# A minibinder interface on a Thiofilum Mth938-like protein

The target was an Mth938-like domain-containing protein from Thiofilum, possibly a single domain of the full protein. Its binding site combined strands, helices and loops, with hydrophobic side chains lying among charged ones.

Target sequence: MKFSEALLDSTYRITGYDAQTLKVNGQVFEQSILLTAQSLEQPWSTKTFRDWGVSDITPLLQLKVEILLIGSGYRYQPLAPELYQLLVEHKQGFEVMDTAAACRTFNLLLMEARSVAAALFIN

The starting design, a 68-residue minibinder: MSRLDALAEKLRRRFRIPQQQRLALGAAGLDYLNGDSRYIDETIRRFNGRISREEFIEAAREFLDSLR

This is the structural model for those sequences.
């Protein structure tokens, strides 16, 4: 069985990021996206990472993924304490990192067949 | 436990990193072990000198050796 052919044809992979765009399977996106191996939503949020609130993060719990990656944009920014506490209280596995790191980590987790979602802010 | 998780946990314990920041370190470590050191300095920068480049590389190499 050809390992890469099946994954590449049916799986979303992040193929590029700079502070203005994301590339997923070669397609360019200029706004935030929510991504799993089998789904992509854009625009996922009209807010900036800084303006995120409880109403924005609560739907992510419905994805029921093992690991939620949150890409805070070009620079690392910590998650607001209220949002951090919400994720911890619901026992959601999550990590916050700059978006470049989130892109690399998402691809690594997919290669390991892990259940992962990435909520990615571009800037 | 995956290699990403195992390395991330080693780094978390070694440098006393919050749980929710360990995978970024693990990813940079695996990149390094695969010959790509471009992400180390940016990754460790946010820890305000708590992690030196040399210590990070040492920990990653120790991890690799533990798999042999």
């Amino acid at each position: 069985m050809k390992f890469s052919e099946a994954l590449l044809d049916s799986t979303y992979r992040i193929t590029g990021y700079d502070a203005q765009t994301l590339k997923v399977n070669g397609q360019v996106f200029e706004q935030s996206i929510l991504l799993t191996a089998q789904s992509l939503e854009q625009p996922w949020s009209t807010k900036t990472f800084r303006d995120w609130g409880v109403s924005d993060i609560t739907p992510l719990l419905q994805l029921k993924v093992e690991i939620l990656l949150i890409g805070s944009g070009y620079r690392y920014q910590p998650l607001a304490p209220e949002l951090y506490q919400l994720l911890v209280e619901h026992k959601q596995g999550f990590e916050v990192m700059d978006t470049a790191a989130a892109c690399r980590t998402f691809n690594l987790l997919l290669m390991e067949a892990r259940s992962v979602a990435a909520a990615l802010f571009i800037n | 436990m995956s290699r990403l998780d195992a390395l991330a946990e080693k780094l978390r314990r070694r440098f006393r990193i919050p749980q929710q920041q360990r995978l970024a370190l693990g990813a940079a470590g695996l990149d390094y072990l695969n010959g790509d050191s471009r992400y180390i300095d940016e990754t460790i920068r946010r820890f305000n000198g708590r992690i030196s480049r040399e210590e990070f590389i040492e920990a990653a190499r120790e991890f690799l050796d533990s798999l042999r």

On the target, the strands carried I67 and the stretch from F94 to M97, while a helical surface presented A101, R104, T105, L108, L109 and E112. Its loops added Y76, D98 and R114.

All structures and effects on binding were computed, and none was tested experimentally. Every substitution was in the binder, and each variant was built on and compared with the running best, initially the starting design.

## Helix 2 and the N-terminal contacts

L23→A was predicted to be strongly unfavorable for binding. On binder helix 2, L23 had rested against target I67 and E95 and made a backbone hydrogen bond to E95. The alanine variant could not be placed reliably on the target. Alanine retains the backbone groups, so the likely loss was leucine's hydrophobic bulk.

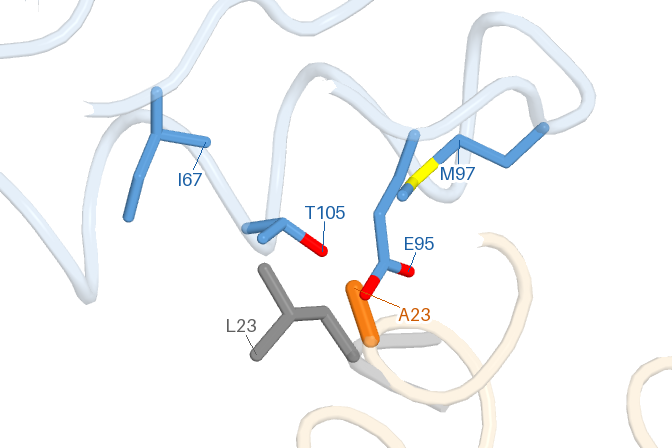
L23→A laid onto the earlier design's pose, with the old side chain gray, the new one orange, and target I67, E95, M97 and T105 blue. The close-ups each come from a single predicted structure, whose polar contacts are dashed; the text follows the consensus of the predictions, so the two can differ.

The S2→N variant was expected to bind about as well as the running best and was not kept. In the binder's N-terminal loop, S2 had hydrogen-bonded to target E112 and R114. Asparagine only leaned against E112, but binder A24 gained a backbone hydrogen bond to target E95, perhaps offsetting the loss.

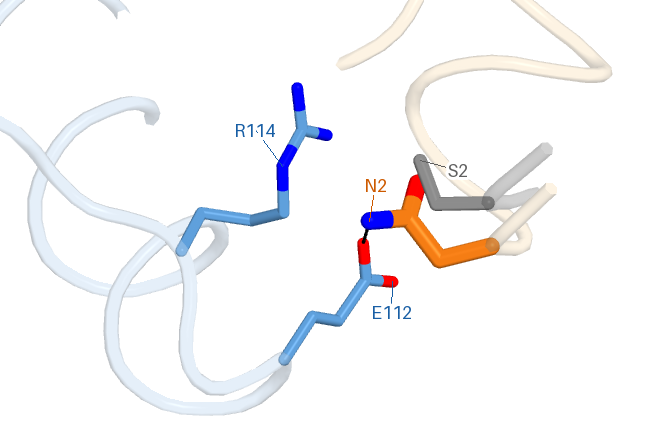
S2→N beside target E112 and R114.

Predicted binding with Q21→R + R22→K held roughly level, and the pair was not adopted. Binder loop residue Q21 had hydrogen-bonded to target Y76, and R22, on helix 2, had made a backbone hydrogen bond to target E95. Neither replacement kept a steady contact, and the binder sat differently. These losses did not explain the level result.

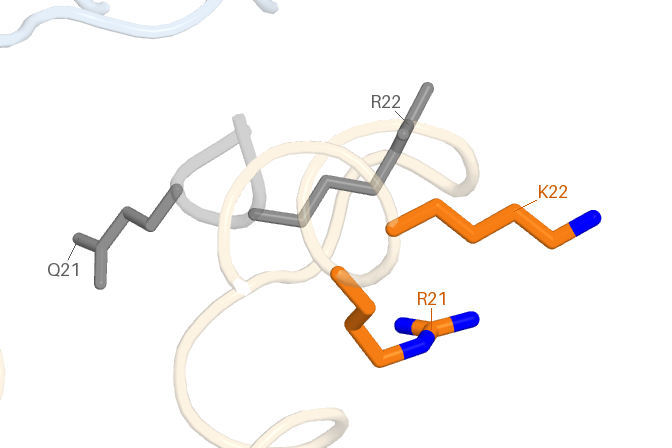
Q21→R + R22→K, with the old binder laid onto the new pose.

Q21→E + L23→V was computed to be highly unfavorable for binding. No dependable pose remained to show the former contacts with target Y76, I67 and E95. Valine is hydrophobic but shorter than leucine and may not have reached as far, although its effect could not be separated from the glutamate's.

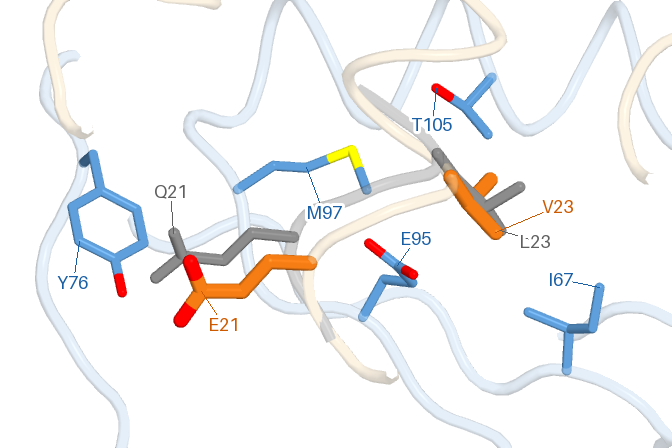
Q21→E + L23→V near target I67, Y76, E95, M97 and T105.

Against the running best, the A24→E variant was predicted to bind more weakly. On binder helix 2, A24 had touched target M97. Glutamate also reached target A101, but brought its negative charge near target D98, and binder S2 lost its hydrogen bond to target R114. Repulsion plausibly outweighed the added packing.

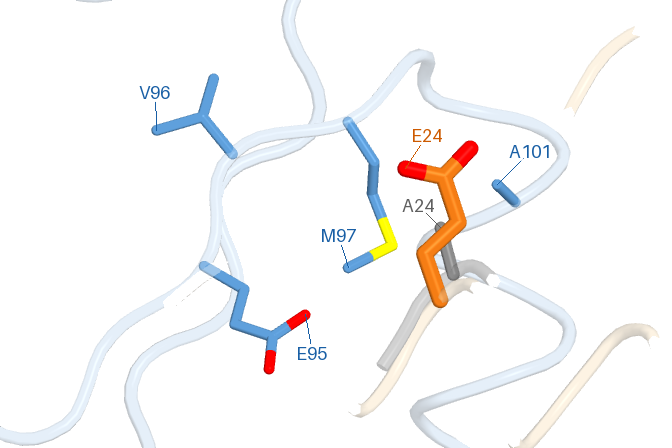
A24→E among target E95, V96, M97 and A101.

Modeled binding with L4→K + L23→R worsened sharply. On binder helix 1, L4 had lain against target L109 and made a backbone hydrogen bond to E112, while binder L23 had covered target I67. With both leucines replaced, no credible arrangement emerged. Burying charge against hydrophobic surfaces was a likely cost, though neither substitution could be blamed alone.

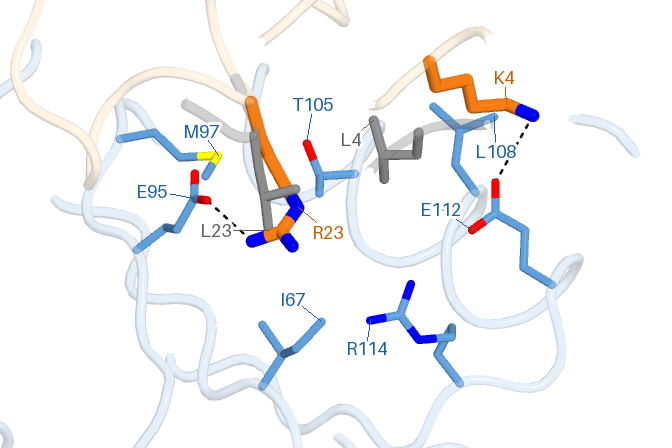
L4→K + L23→R with target I67, E95, M97, T105, L108, E112 and R114.

## Around target R104 and M97

Y39→F was predicted to be favorable for binding and became the running best. On binder helix 3, both rings lay against target R104, so removing the hydroxyl may have suited a position that preferred a less polar side chain. Elsewhere, binder E42 gained packing and a salt bridge with target R75, although binder D5 approached the like-charged target E112 and binder S2 lost its hydrogen bond to target R114.

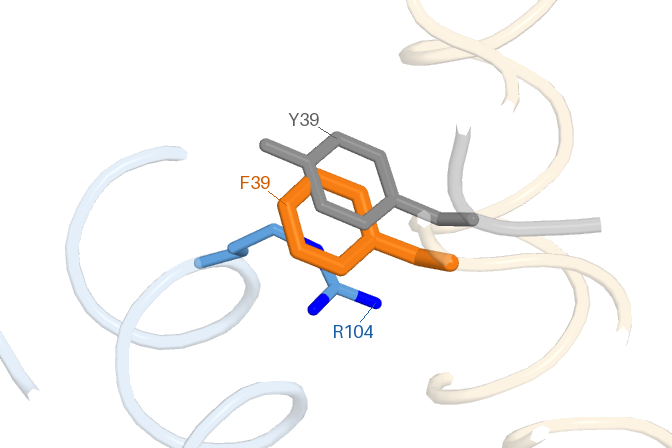
Y39→F beside target R104.

The Q19→P + A24→V variant was expected to bind tighter than the running best, and both substitutions were carried forward. Binder loop position 19 only grazed target E95 before and after. Valine kept alanine's contact with target M97 and added a backbone hydrogen bond to E95, while binder R3 gained one to target E112. Binder D5 no longer sat close to that glutamate, and binder E42 lost its contacts with target R75. Valine may have filled space without the charge that glutamate had brought, and proline may have stiffened the loop, but neither was tried alone.

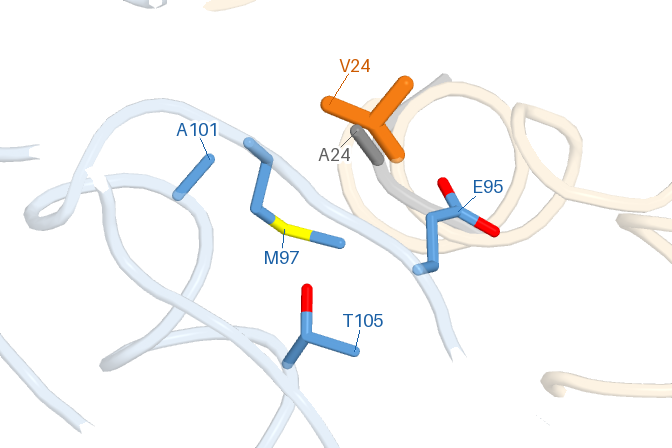
A24→V among target E95, M97, A101 and T105.

Computed binding with D31→Y worsened greatly. On binder helix 2, D31 had formed a salt bridge with target R104. Tyrosine instead lay against target R104 and L108, and binder D5 came near the like-charged target E66. Aromatic packing apparently could not replace the charge pairing.

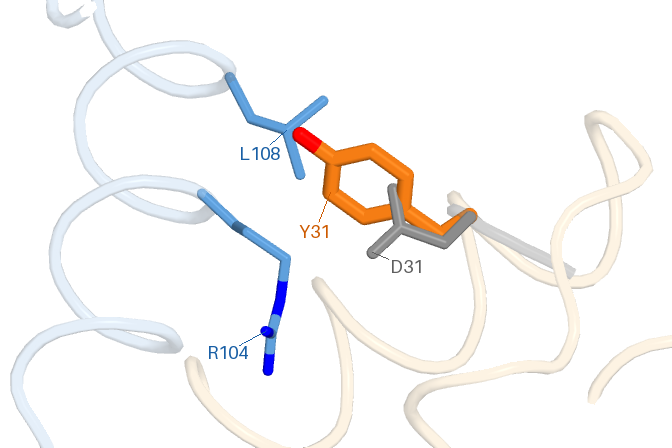
D31→Y beside target R104 and L108.

## The target strands and the Y76 loop

R46→H was predicted to be very unfavorable for binding. From binder helix 3, R46 had rested on target Y76 and hydrogen-bonded to the backbone of V96. Histidine touched target Y76 and M97 but lost that bond, probably for lack of reach. Binder R22 gained a salt bridge with target E95, yet binder R3 and V24 lost their backbone hydrogen bonds, and S2 its packing against target E112.

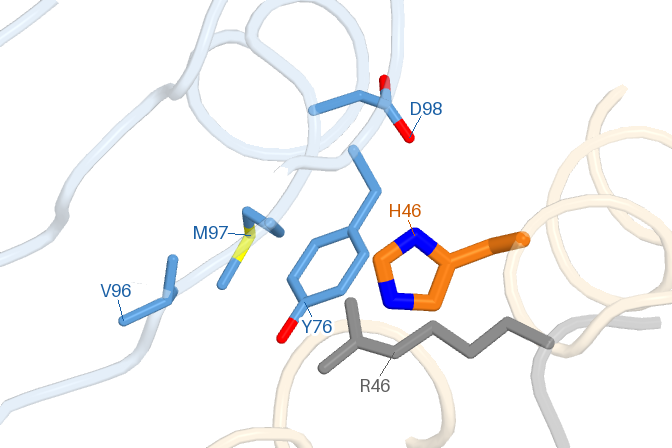
R46→H near target Y76, V96, M97 and D98.

Compared with the running best, the L23→E variant was modeled as binding far more weakly. Leucine's contacts with target I67 and E95 gave way to an uncertain placement of the binder. A carboxylate would probably be poorly suited to a spot between a hydrophobic side chain and another acid.

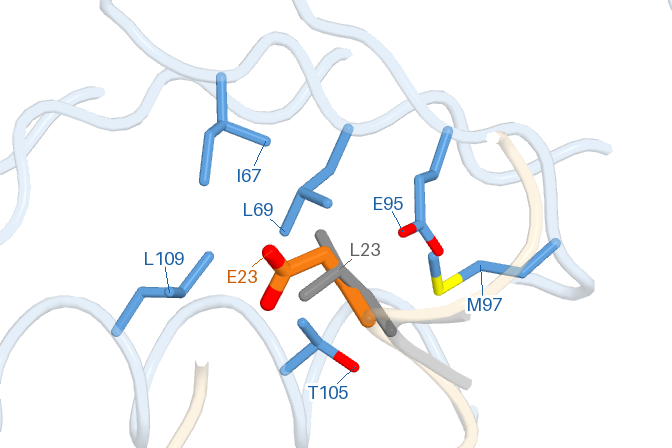
L23→E among target I67, L69, E95, M97, T105 and L109.

Predicted binding with R46→I fell steeply. Isoleucine still touched target Y76, but its side chain could not hydrogen-bond to the V96 backbone. Binder R3 also lost its bond to target E112, and binder D5 drew near that residue's negative charge. As with histidine, contact with the tyrosine seemed insufficient without arginine's long-reaching donor.

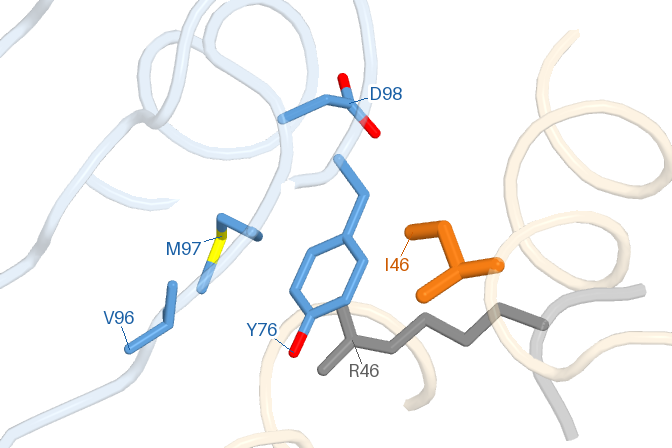
R46→I near target Y76, V96, M97 and D98.

L23→H was computed to be strongly unfavorable for binding. Where leucine had fitted against target I67 and E95, histidine yielded no trustworthy pose. Its ring offers bulk but is flat and polar, suggesting that size alone did not satisfy this position.

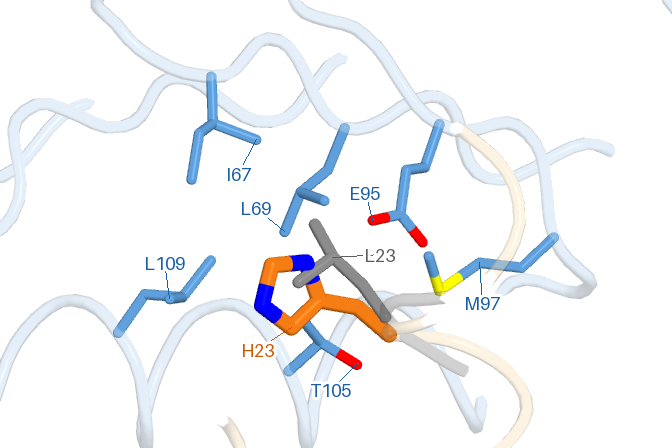
L23→H among target I67, L69, E95, M97, T105 and L109.

The Q20→I variant was expected to bind much more weakly than the running best. Binder loop residue Q20 had lain against target F94, and with isoleucine the complex could not be modeled with confidence. The old contact did not explain this, since isoleucine often packs well against aromatic rings. Branching near the backbone may have disturbed the loop.

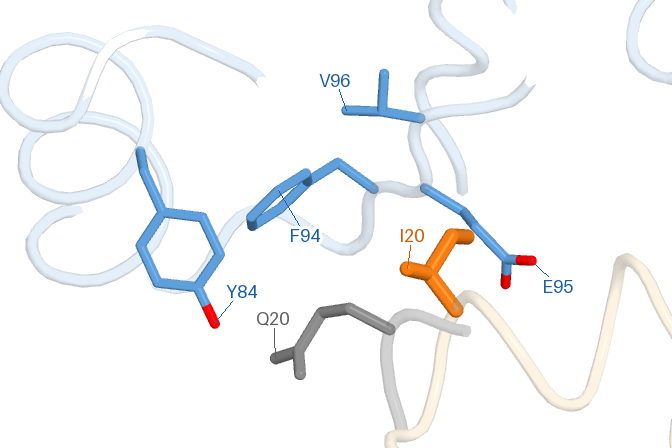
Q20→I laid onto the earlier design's pose, with target Y84, F94, E95 and V96.

## The contact face of binder helix 3

Modeled binding with F39→M improved, making this variant the running best. Phenylalanine had touched target R104, whereas methionine reached A101 as well. Binder A27 now met target T105, and binder D36 formed a salt bridge with target R104, although binder R38 also came near that positive charge. The flexible, nonpolar side chain may have let the surfaces settle closer together.

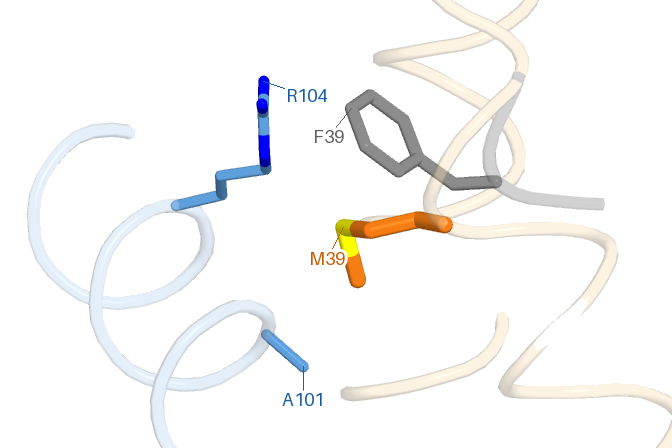
F39→M beside target A101 and R104.

R38→Q was predicted to be about neutral for binding and was not retained. On binder helix 3, glutamine removed the like charge near target R104 but made no lasting contact of its own. The repulsion had perhaps been mild, as it can be between mobile side chains in water.

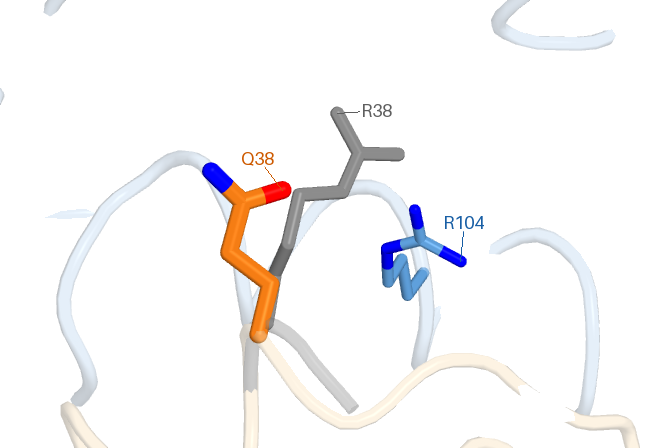
R38→Q beside target R104.

Set against the running best, the Q21→L + R46→P variant was computed to bind far more weakly. Binder Q21 had only brushed target E95, whereas binder R46 had engaged target Y76 and V96. The variant had no reliable pose. Proline lacks arginine's hydrogen-bond donors and can distort a helix, a plausible cause, but leucine's share was not isolated.

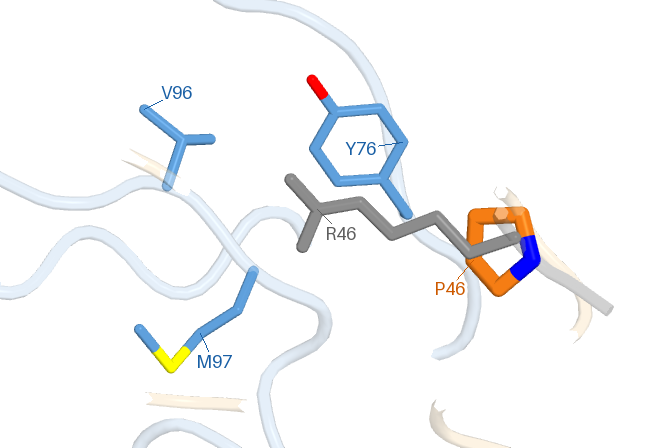
R46→P near target Y76, V96 and M97.

## The whole interface

The best design overall carried Q19→P + A24→V + Y39→M, with position 39 reached by way of phenylalanine. Its predicted binding was far better than the starting design's, and its interface was modeled with confidence.

Final sequence: MSRLDALAEKLRRRFRIPPQQRLVLGAAGLDYLNGDSRMIDETIRRFNGRISREEFIEAAREFLDSLR

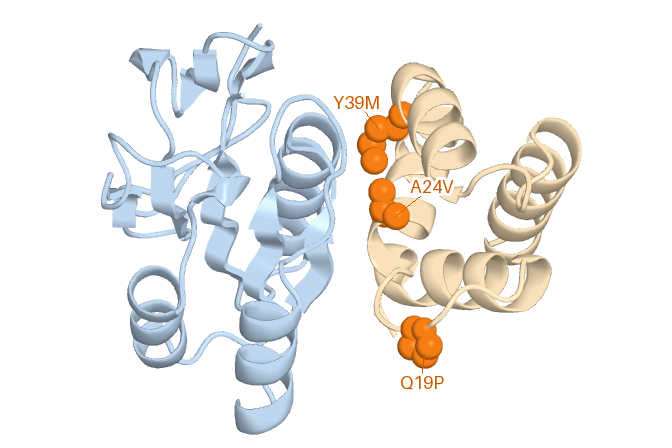
The final complex, with the target pale blue, the binder pale orange and side chains that differ from the start as orange spheres.

The predictions favored a binder that made backbone hydrogen bonds to target E95 through positions 22 to 24, with leucine at 23 against target I67 and a compact hydrophobic residue at 24 against target M97. Valine served there, in company with proline at 19. They also favored aspartate at binder position 31 to pair with target R104, flexible methionine at 39 against target A101 and R104, and arginine at 46 to reach target Y76 and the V96 backbone. Glutamine was preferred over isoleucine at binder position 20, while positions 2 and 38 tolerated the polar replacements tried.

By the same predictions, the things to avoid in the binder were a smaller, polar or charged residue at 23, an acid at 24 near target D98, and any trade of the salt bridge at 31 or the hydrogen bond at 46 for packing alone.